Mutations in a minibinder against a bacterial 4Fe-4S ferredoxin

The target was a bacterial 4Fe-4S ferredoxin, the delta subunit of 2-oxoglutarate ferredoxin oxidoreductase.

Target sequence: MKGTAAQATGRIEIDFERCKACELCVPACPKTCIEMGKGINRQGYAAAVFARPGDCTGCAICAEFCPDVCIRVWR

Starting binder, 80 residues: SERVVREAERAFLRDNRAALEAAADDEDAERDFLAKTRAFLRTLRGNDLSRREARRVHRETSREVILVLRDHGMNFPLPQ

The site on the target was a largely nonpolar patch formed by L24, P27, A28, P30, I61, F65 and P67, together with the charged K31, E64 and R75 and a loop around T4. The binder faced it mainly with its first two helices. Every structure described here was computed, and every effect on binding is a prediction rather than a measurement.

Each variant was made from, and compared with, the best design so far, called the baseline. Residues below belong to the binder unless identified as the target's.

1. For the D26N, E27Y and R38I variant, the interface was predicted to bind far worse. In the baseline, D26 grazed the target's N-terminal loop, E27 shared a backbone hydrogen bond with target T4, and R38 formed a salt bridge with target E64. The variant could not be placed reliably. Isoleucine cannot keep that salt bridge, although the other mutations may also have contributed.

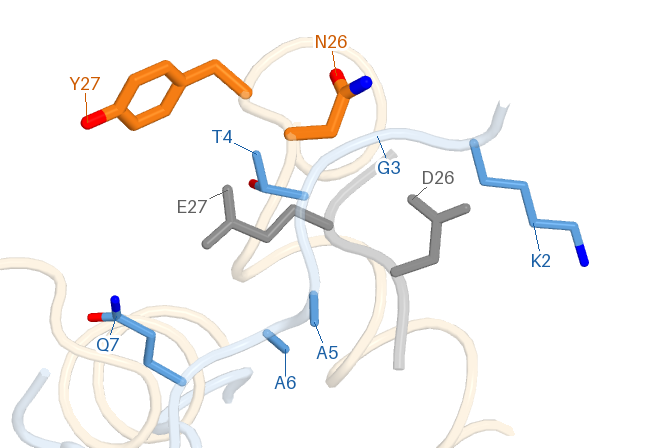
E27Y and D26N on the baseline pose near target K2 through Q7, with old side chains gray, new ones orange and target residues blue. These views use one predicted model apiece and draw its polar contacts as dashes; the text goes by what most predictions agree on, which may be fewer bonds.

2. E60D, S62H and V65I brought a large predicted loss in complex formation. Of these helix 3 residues, only V65 had made steady contact, against target W74. No dependable model of the new complex emerged, so the contacts could not show which mutation was responsible.

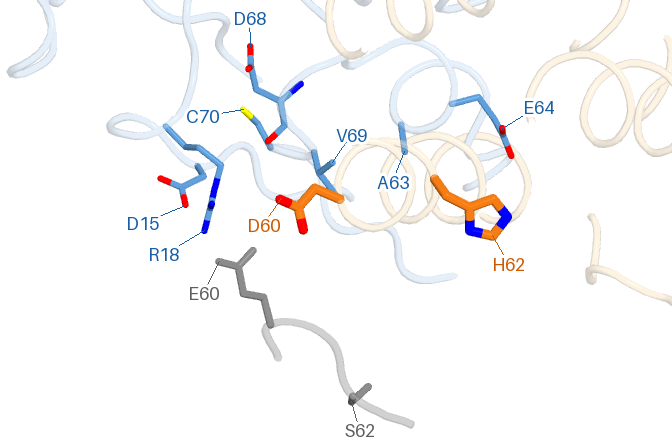
S62H and E60D overlaid on the baseline pose, with target residues including D15, R18, E64 and D68.

3. Carrying R38Y, the binder was expected to attach far less firmly. From helix 2, R38 had lain against target E64 and paired with its negative charge. With tyrosine, the binder found no convincing position. Because this mutation came alone, it suggested that the site favored arginine's long, positive side chain, which also fitted the isoleucine result in variant 1.

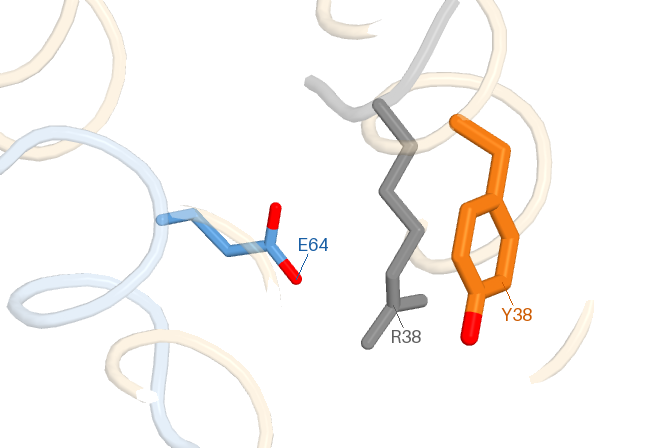
R38Y on the baseline pose beside target E64.

4. Mutant R56D showed enhanced binding in the prediction and became the baseline. R56, on helix 3, had rested against target V69, whereas aspartate made no lasting contact and the binder shifted. No new contact explained the gain. Reversing a charge in this arginine-rich stretch may have eased repulsion within the helix.

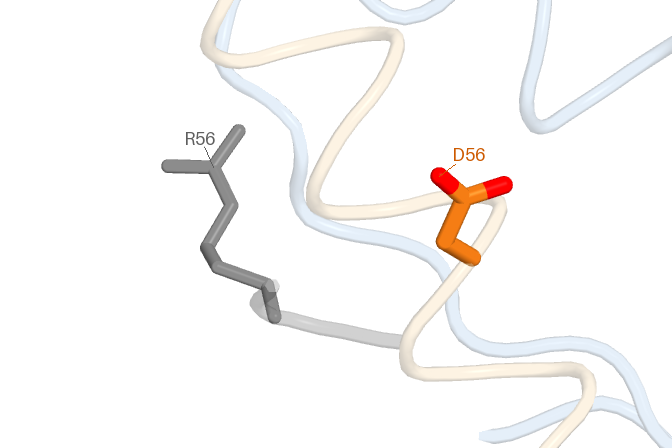
R56D with the old binder laid onto the new pose and no target residue near enough to draw.

5. After L34F and S62W, the predicted affinity was far lower. L34 on helix 2 had nestled against target I61, while S62 on helix 3 had no regular partner. The variant's placement was uncertain. Phenylalanine may have been too bulky beside target I61, but the large tryptophan could also have been at fault.

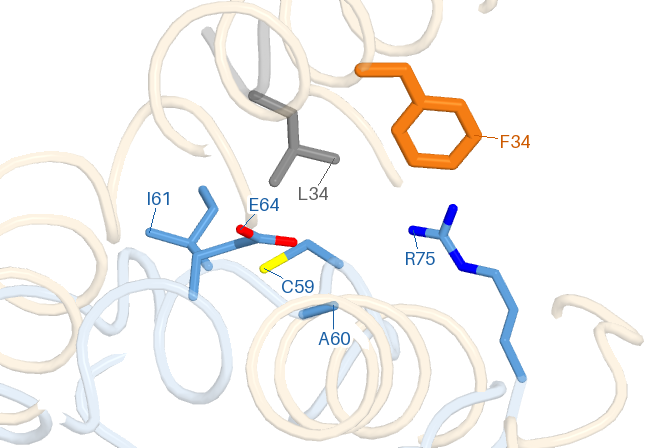
L34F on the baseline pose among target C59, A60, I61, E64 and R75.

6. For the L20I and F76L variant, the modelled interface bound far worse. L20 on helix 1 had touched target A28, P30 and I61, and the loop residue F76 had no persistent target contact. No trustworthy pose was obtained. Altered packing at the interface or within the binder was possible, but the mutations could not be judged separately.

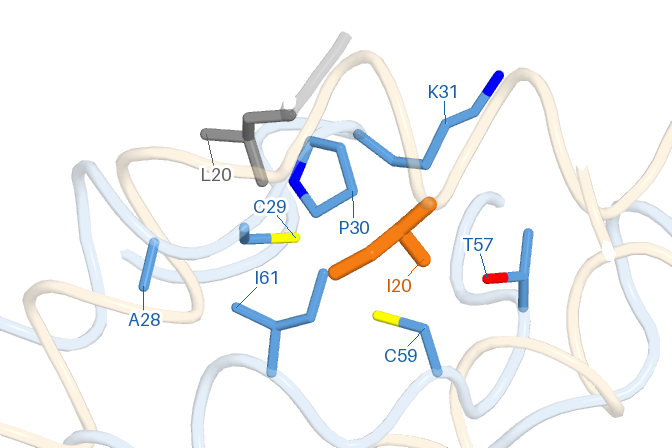
L20I on the baseline pose, with target residues including A28, P30 and I61.

7. R51L, I66Q and L78Q produced a computed gain in complex formation, and all three entered the baseline. R51 on helix 3 had brushed target C66 and P67, but leucine did not engage the target steadily. Nor did position 66 on helix 3 or position 78 in a loop, before or after. The binder moved, and R10 lost its hydrogen bond to the backbone of target C22. These contacts left the improvement unexplained.

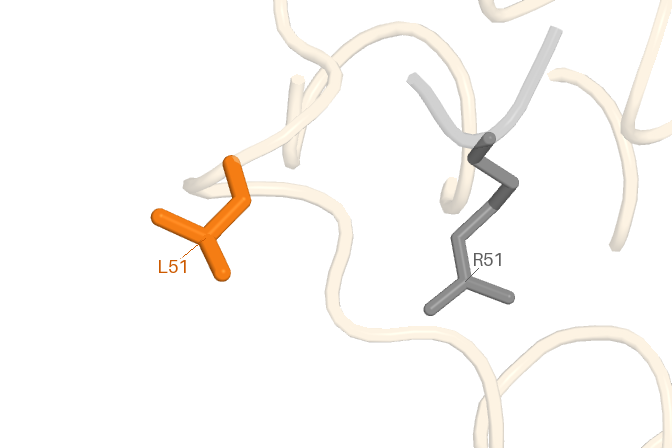
R51L with the old binder superimposed on the new pose and no target residue within drawing range.

8. Carrying L51R, the binder was predicted to attach far less firmly. Neither side chain held a steady target contact, but the pose shifted and R45 lost a hydrogen bond to the backbone of target E64. This reversal isolated one part of variant 7 and showed that leucine mattered in this background, perhaps by influencing how the helices sat together.

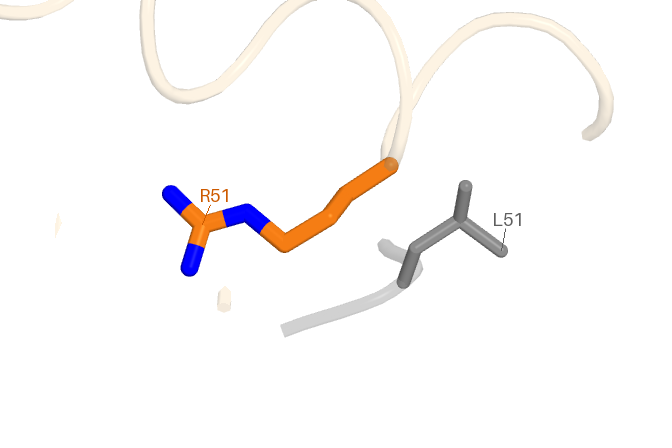
L51R, with no target residue close enough to appear.

9. In the A24S, F33V and R45F mutant, predicted binding was greatly diminished. A24 on helix 1 had met target P30 and K31. On helix 2, F33 had covered target I61, while R45 touched target P67 and hydrogen-bonded to the backbone of target E64 and F65. The variant had no well-defined pose. Phenylalanine cannot supply those hydrogen bonds and valine offers less packing surface, so several causes were plausible.

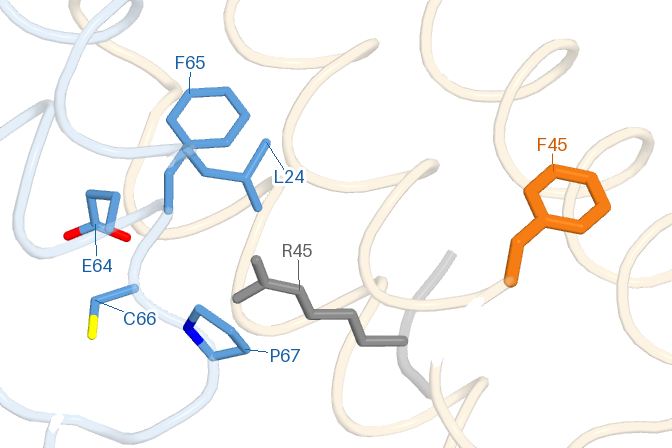
R45F on the baseline pose near target L24, E64, F65, C66 and P67.

10. After R6V, the computed affinity was lower. R6 on helix 1 had reached target L24 and P67, whereas valine kept only the L24 contact. The binder shifted and R10 regained its hydrogen bond to the backbone of target C22, which did not offset the loss. Arginine's reach probably helped, and valine is also less comfortable in a helix.

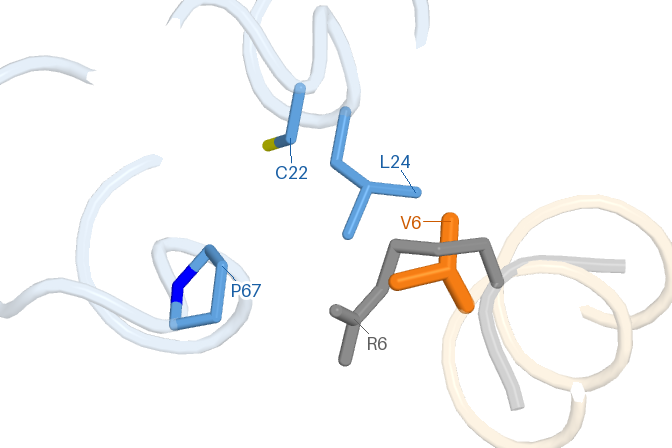
R6V with target C22, L24 and P67.

11. For the D26I and E30D variant, the interface was predicted to bind about as well as before, and the baseline was kept. I26 leaned on target G3, where D26 had lacked a steady partner. On helix 2, D30 retained glutamate's contact with target C59 and salt bridge with target R75, suggesting that charge mattered more than length. E27 gained a backbone hydrogen bond with target T4 and contact with target A6, and L34 reached target A60, all without net benefit.

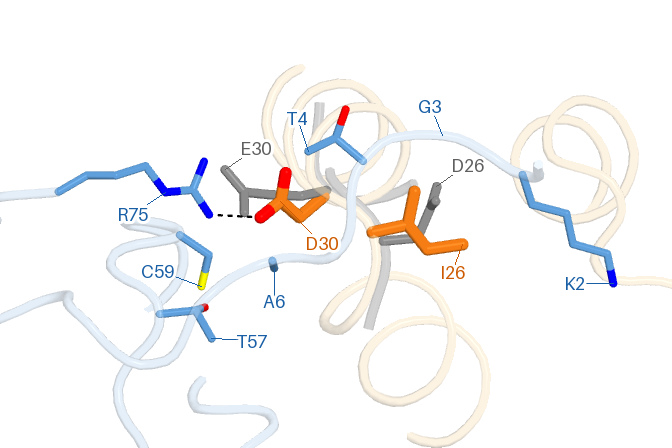
E30D and D26I, with target residues including G3, T4, C59 and R75.

12. A23R and D25I led to a large loss in predicted complex formation. On helix 1, A23 had skimmed target I61 and D25 had formed a salt bridge with target K31. The variant adopted a different pose, in which I25 had no steady partner and R23 lay against target K20, P67 and D68, pairing with the charge of the last. That new salt bridge apparently did not compensate for leaving the original arrangement.

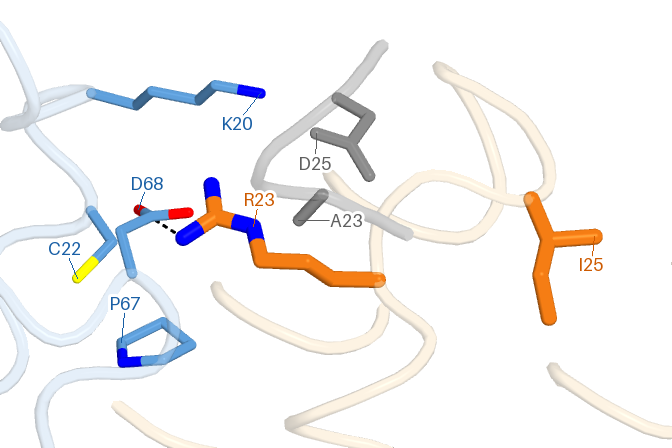
A23R and D25I near target K20, C22, P67 and D68, with the old binder laid onto the new pose.

13. Carrying L20I and T37V, the binder was expected to attach more firmly, and this became the baseline. I20 kept leucine's contact with target P30 but not with target A28 or I61. V37 on helix 2 sat against target F65, as threonine had. Elsewhere, L13 reached target L24, and E27 gained a backbone hydrogen bond with target T4 and contact with target A6. Replacing threonine's hydroxyl with a methyl plausibly suited the aromatic ring, but neither mutation was tested alone. L20I had also appeared in variant 6, so it was not harmful in every setting.

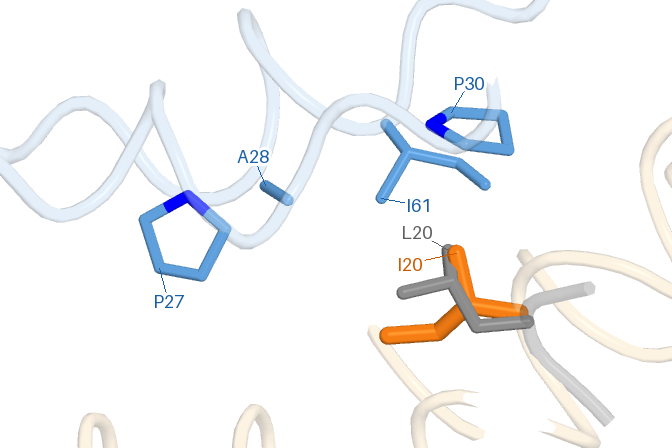
L20I with target P27, A28, P30 and I61.

14. Mutant Q66I showed sharply diminished binding in the prediction. Q66 had made no sustained target contact, and the isoleucine variant could not be positioned with confidence. An indirect effect through helix 3 was conceivable, but the contacts offered no explanation.

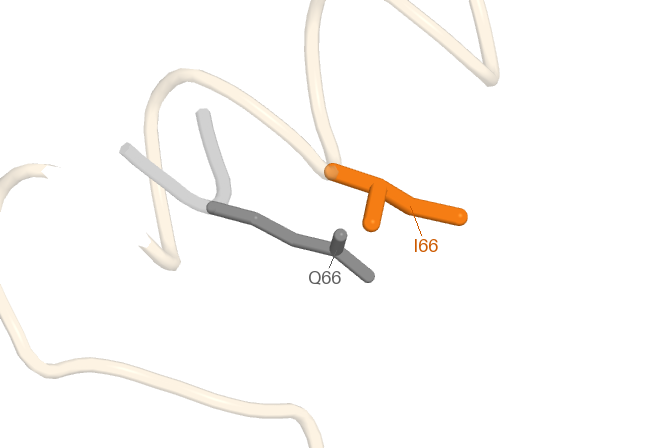
Q66I on the baseline pose, with no target residue near enough to show.

15. After I20Y, E21I and L34I, the modelled affinity was far lower. Y20 kept the contact with target P30, added target A28 and hydrogen-bonded to the backbone of target P27. Next to it, I21 settled against target P30, which glutamate had only grazed, and I34 still met target I61. The richer contacts did not explain the loss. Crowding by tyrosine, or the cost of isoleucine's branched side chain at these helical positions, may have contributed.

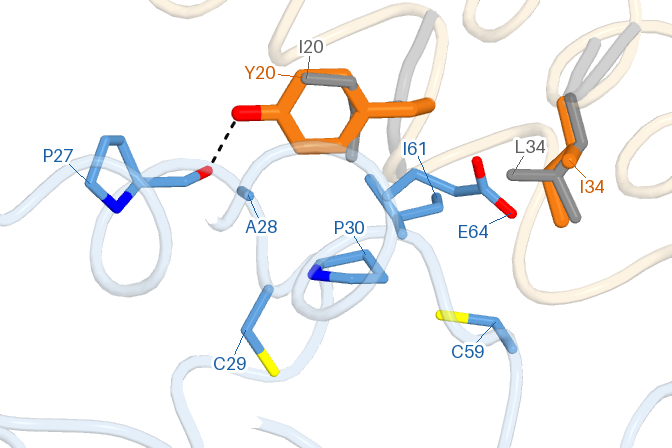
I20Y and L34I, with target residues including P27, A28, P30 and I61.

16. For the L41F and R45K variant, the interface was computed to bind far worse. L41 on helix 2 had spanned target E64 and F65, but phenylalanine touched only the latter. Lysine kept neither R45's hydrogen bond to the backbone of target F65 nor its contact with target P67. As the binder shifted, L13 left target L24, E27 left target A6, and R17 lost its hydrogen bond to the backbone of target C29. Positive charge alone seemed insufficient at position 45, although the bulkier F41 could have caused the movement.

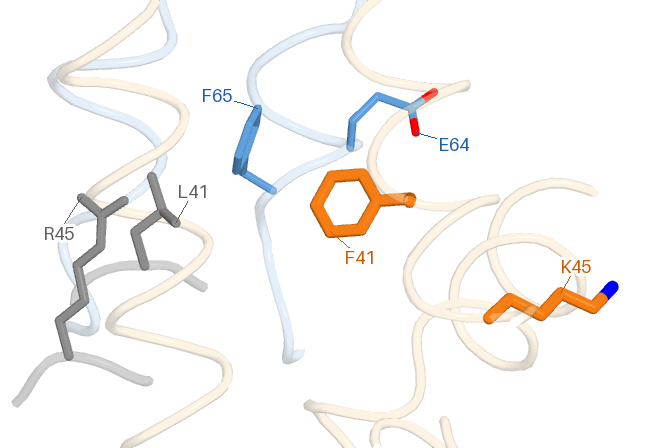
R45K and L41F beside target E64 and F65, with the old binder laid onto the new pose.

17. E21R and Q66I made essentially no difference to predicted complex formation, and the baseline stayed. R21 rested on target P30, which E21 had scarcely reached, while position 66 remained without a steady partner. Since Q66I alone had fared badly, R21 may have compensated for it, or the earlier result may have reflected uncertainty in placing the binder.

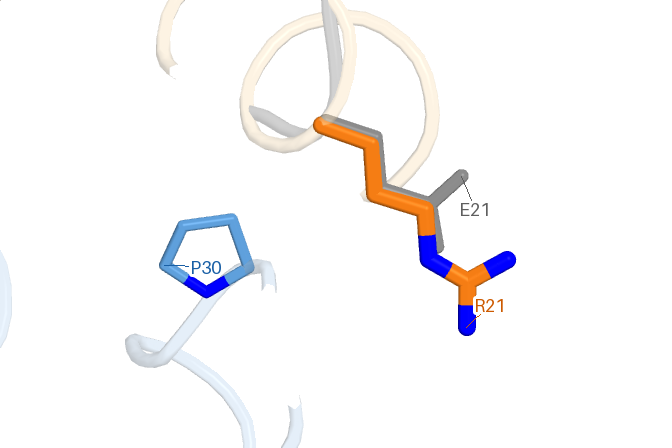
E21R beside target P30.

18. In the R6S, F12Y and E27D mutant, predicted binding was greatly diminished. On helix 1, R6 had contacted target P67 and F12 had met target F65. E27 had lain along target T4 and A6, sharing a backbone hydrogen bond with the former. No reliable complex was modelled. Shorter side chains at 6 and 27, or a hydroxyl beside the nonpolar patch, could each have hurt.

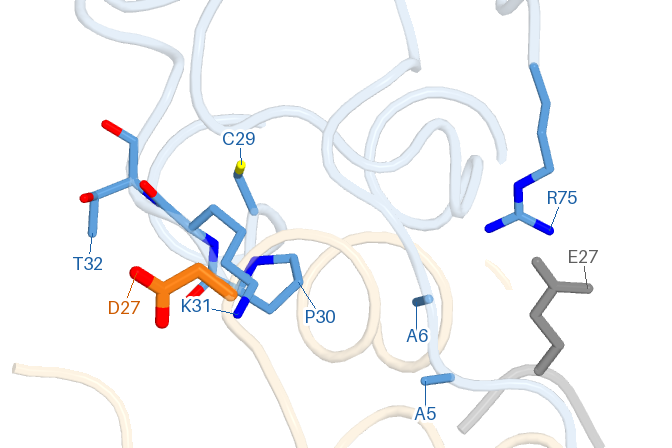
E27D on the baseline pose, with target residues including A5, A6, K31 and R75.

The best design overall was variant 13, which carried L20I, T37V, R51L, R56D, I66Q and L78Q. It was predicted to bind far better than the start, and its interface was modelled with confidence.

Final sequence: SERVVREAERAFLRDNRAAIEAAADDEDAERDFLAKVRAFLRTLRGNDLSLREARDVHRETSREVQLVLRDHGMNFPQPQ

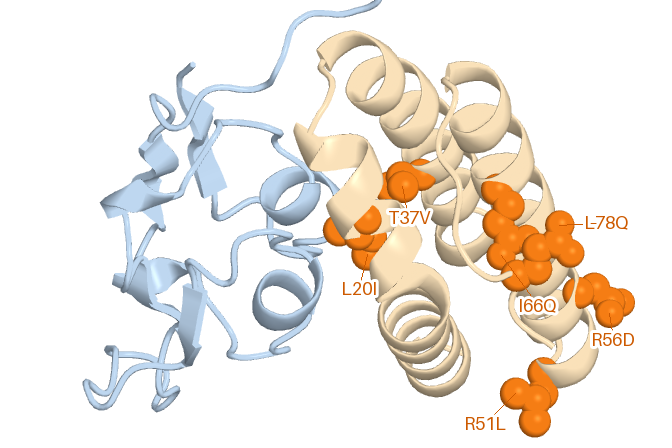
The whole final complex, with the target pale blue, the binder pale orange and side chains that differ from the start as orange spheres.

Against this target, the predictions favored a nonpolar face on helices 1 and 2. F12, L13, V37 and L41 gathered around target F65, F33 and L34 covered target I61, and I20 and A24 met target P30. Around that core, they favored complementary charges: R38 for target E64, D25 for target K31, and an acid of either length at 30 for target R75. Long arginines at 17 and 45 hydrogen-bonded to the target backbone, R6 reached target P67, and the backbone of E27 paired with that of target T4. Away from steady contact, the predictions preferred leucine at 51 and aspartate at 56 to arginine, and, less consistently, glutamine at 66 to isoleucine.

At the interface, the predictions argued most directly against giving up the arginine at 38 or shortening the one at 6. They also disfavored variants that put aromatic rings at 20, 34 or 41, or replaced D25 or R45, although those mutations were only tried in combination with others. Added contacts alone did not ensure better predicted binding.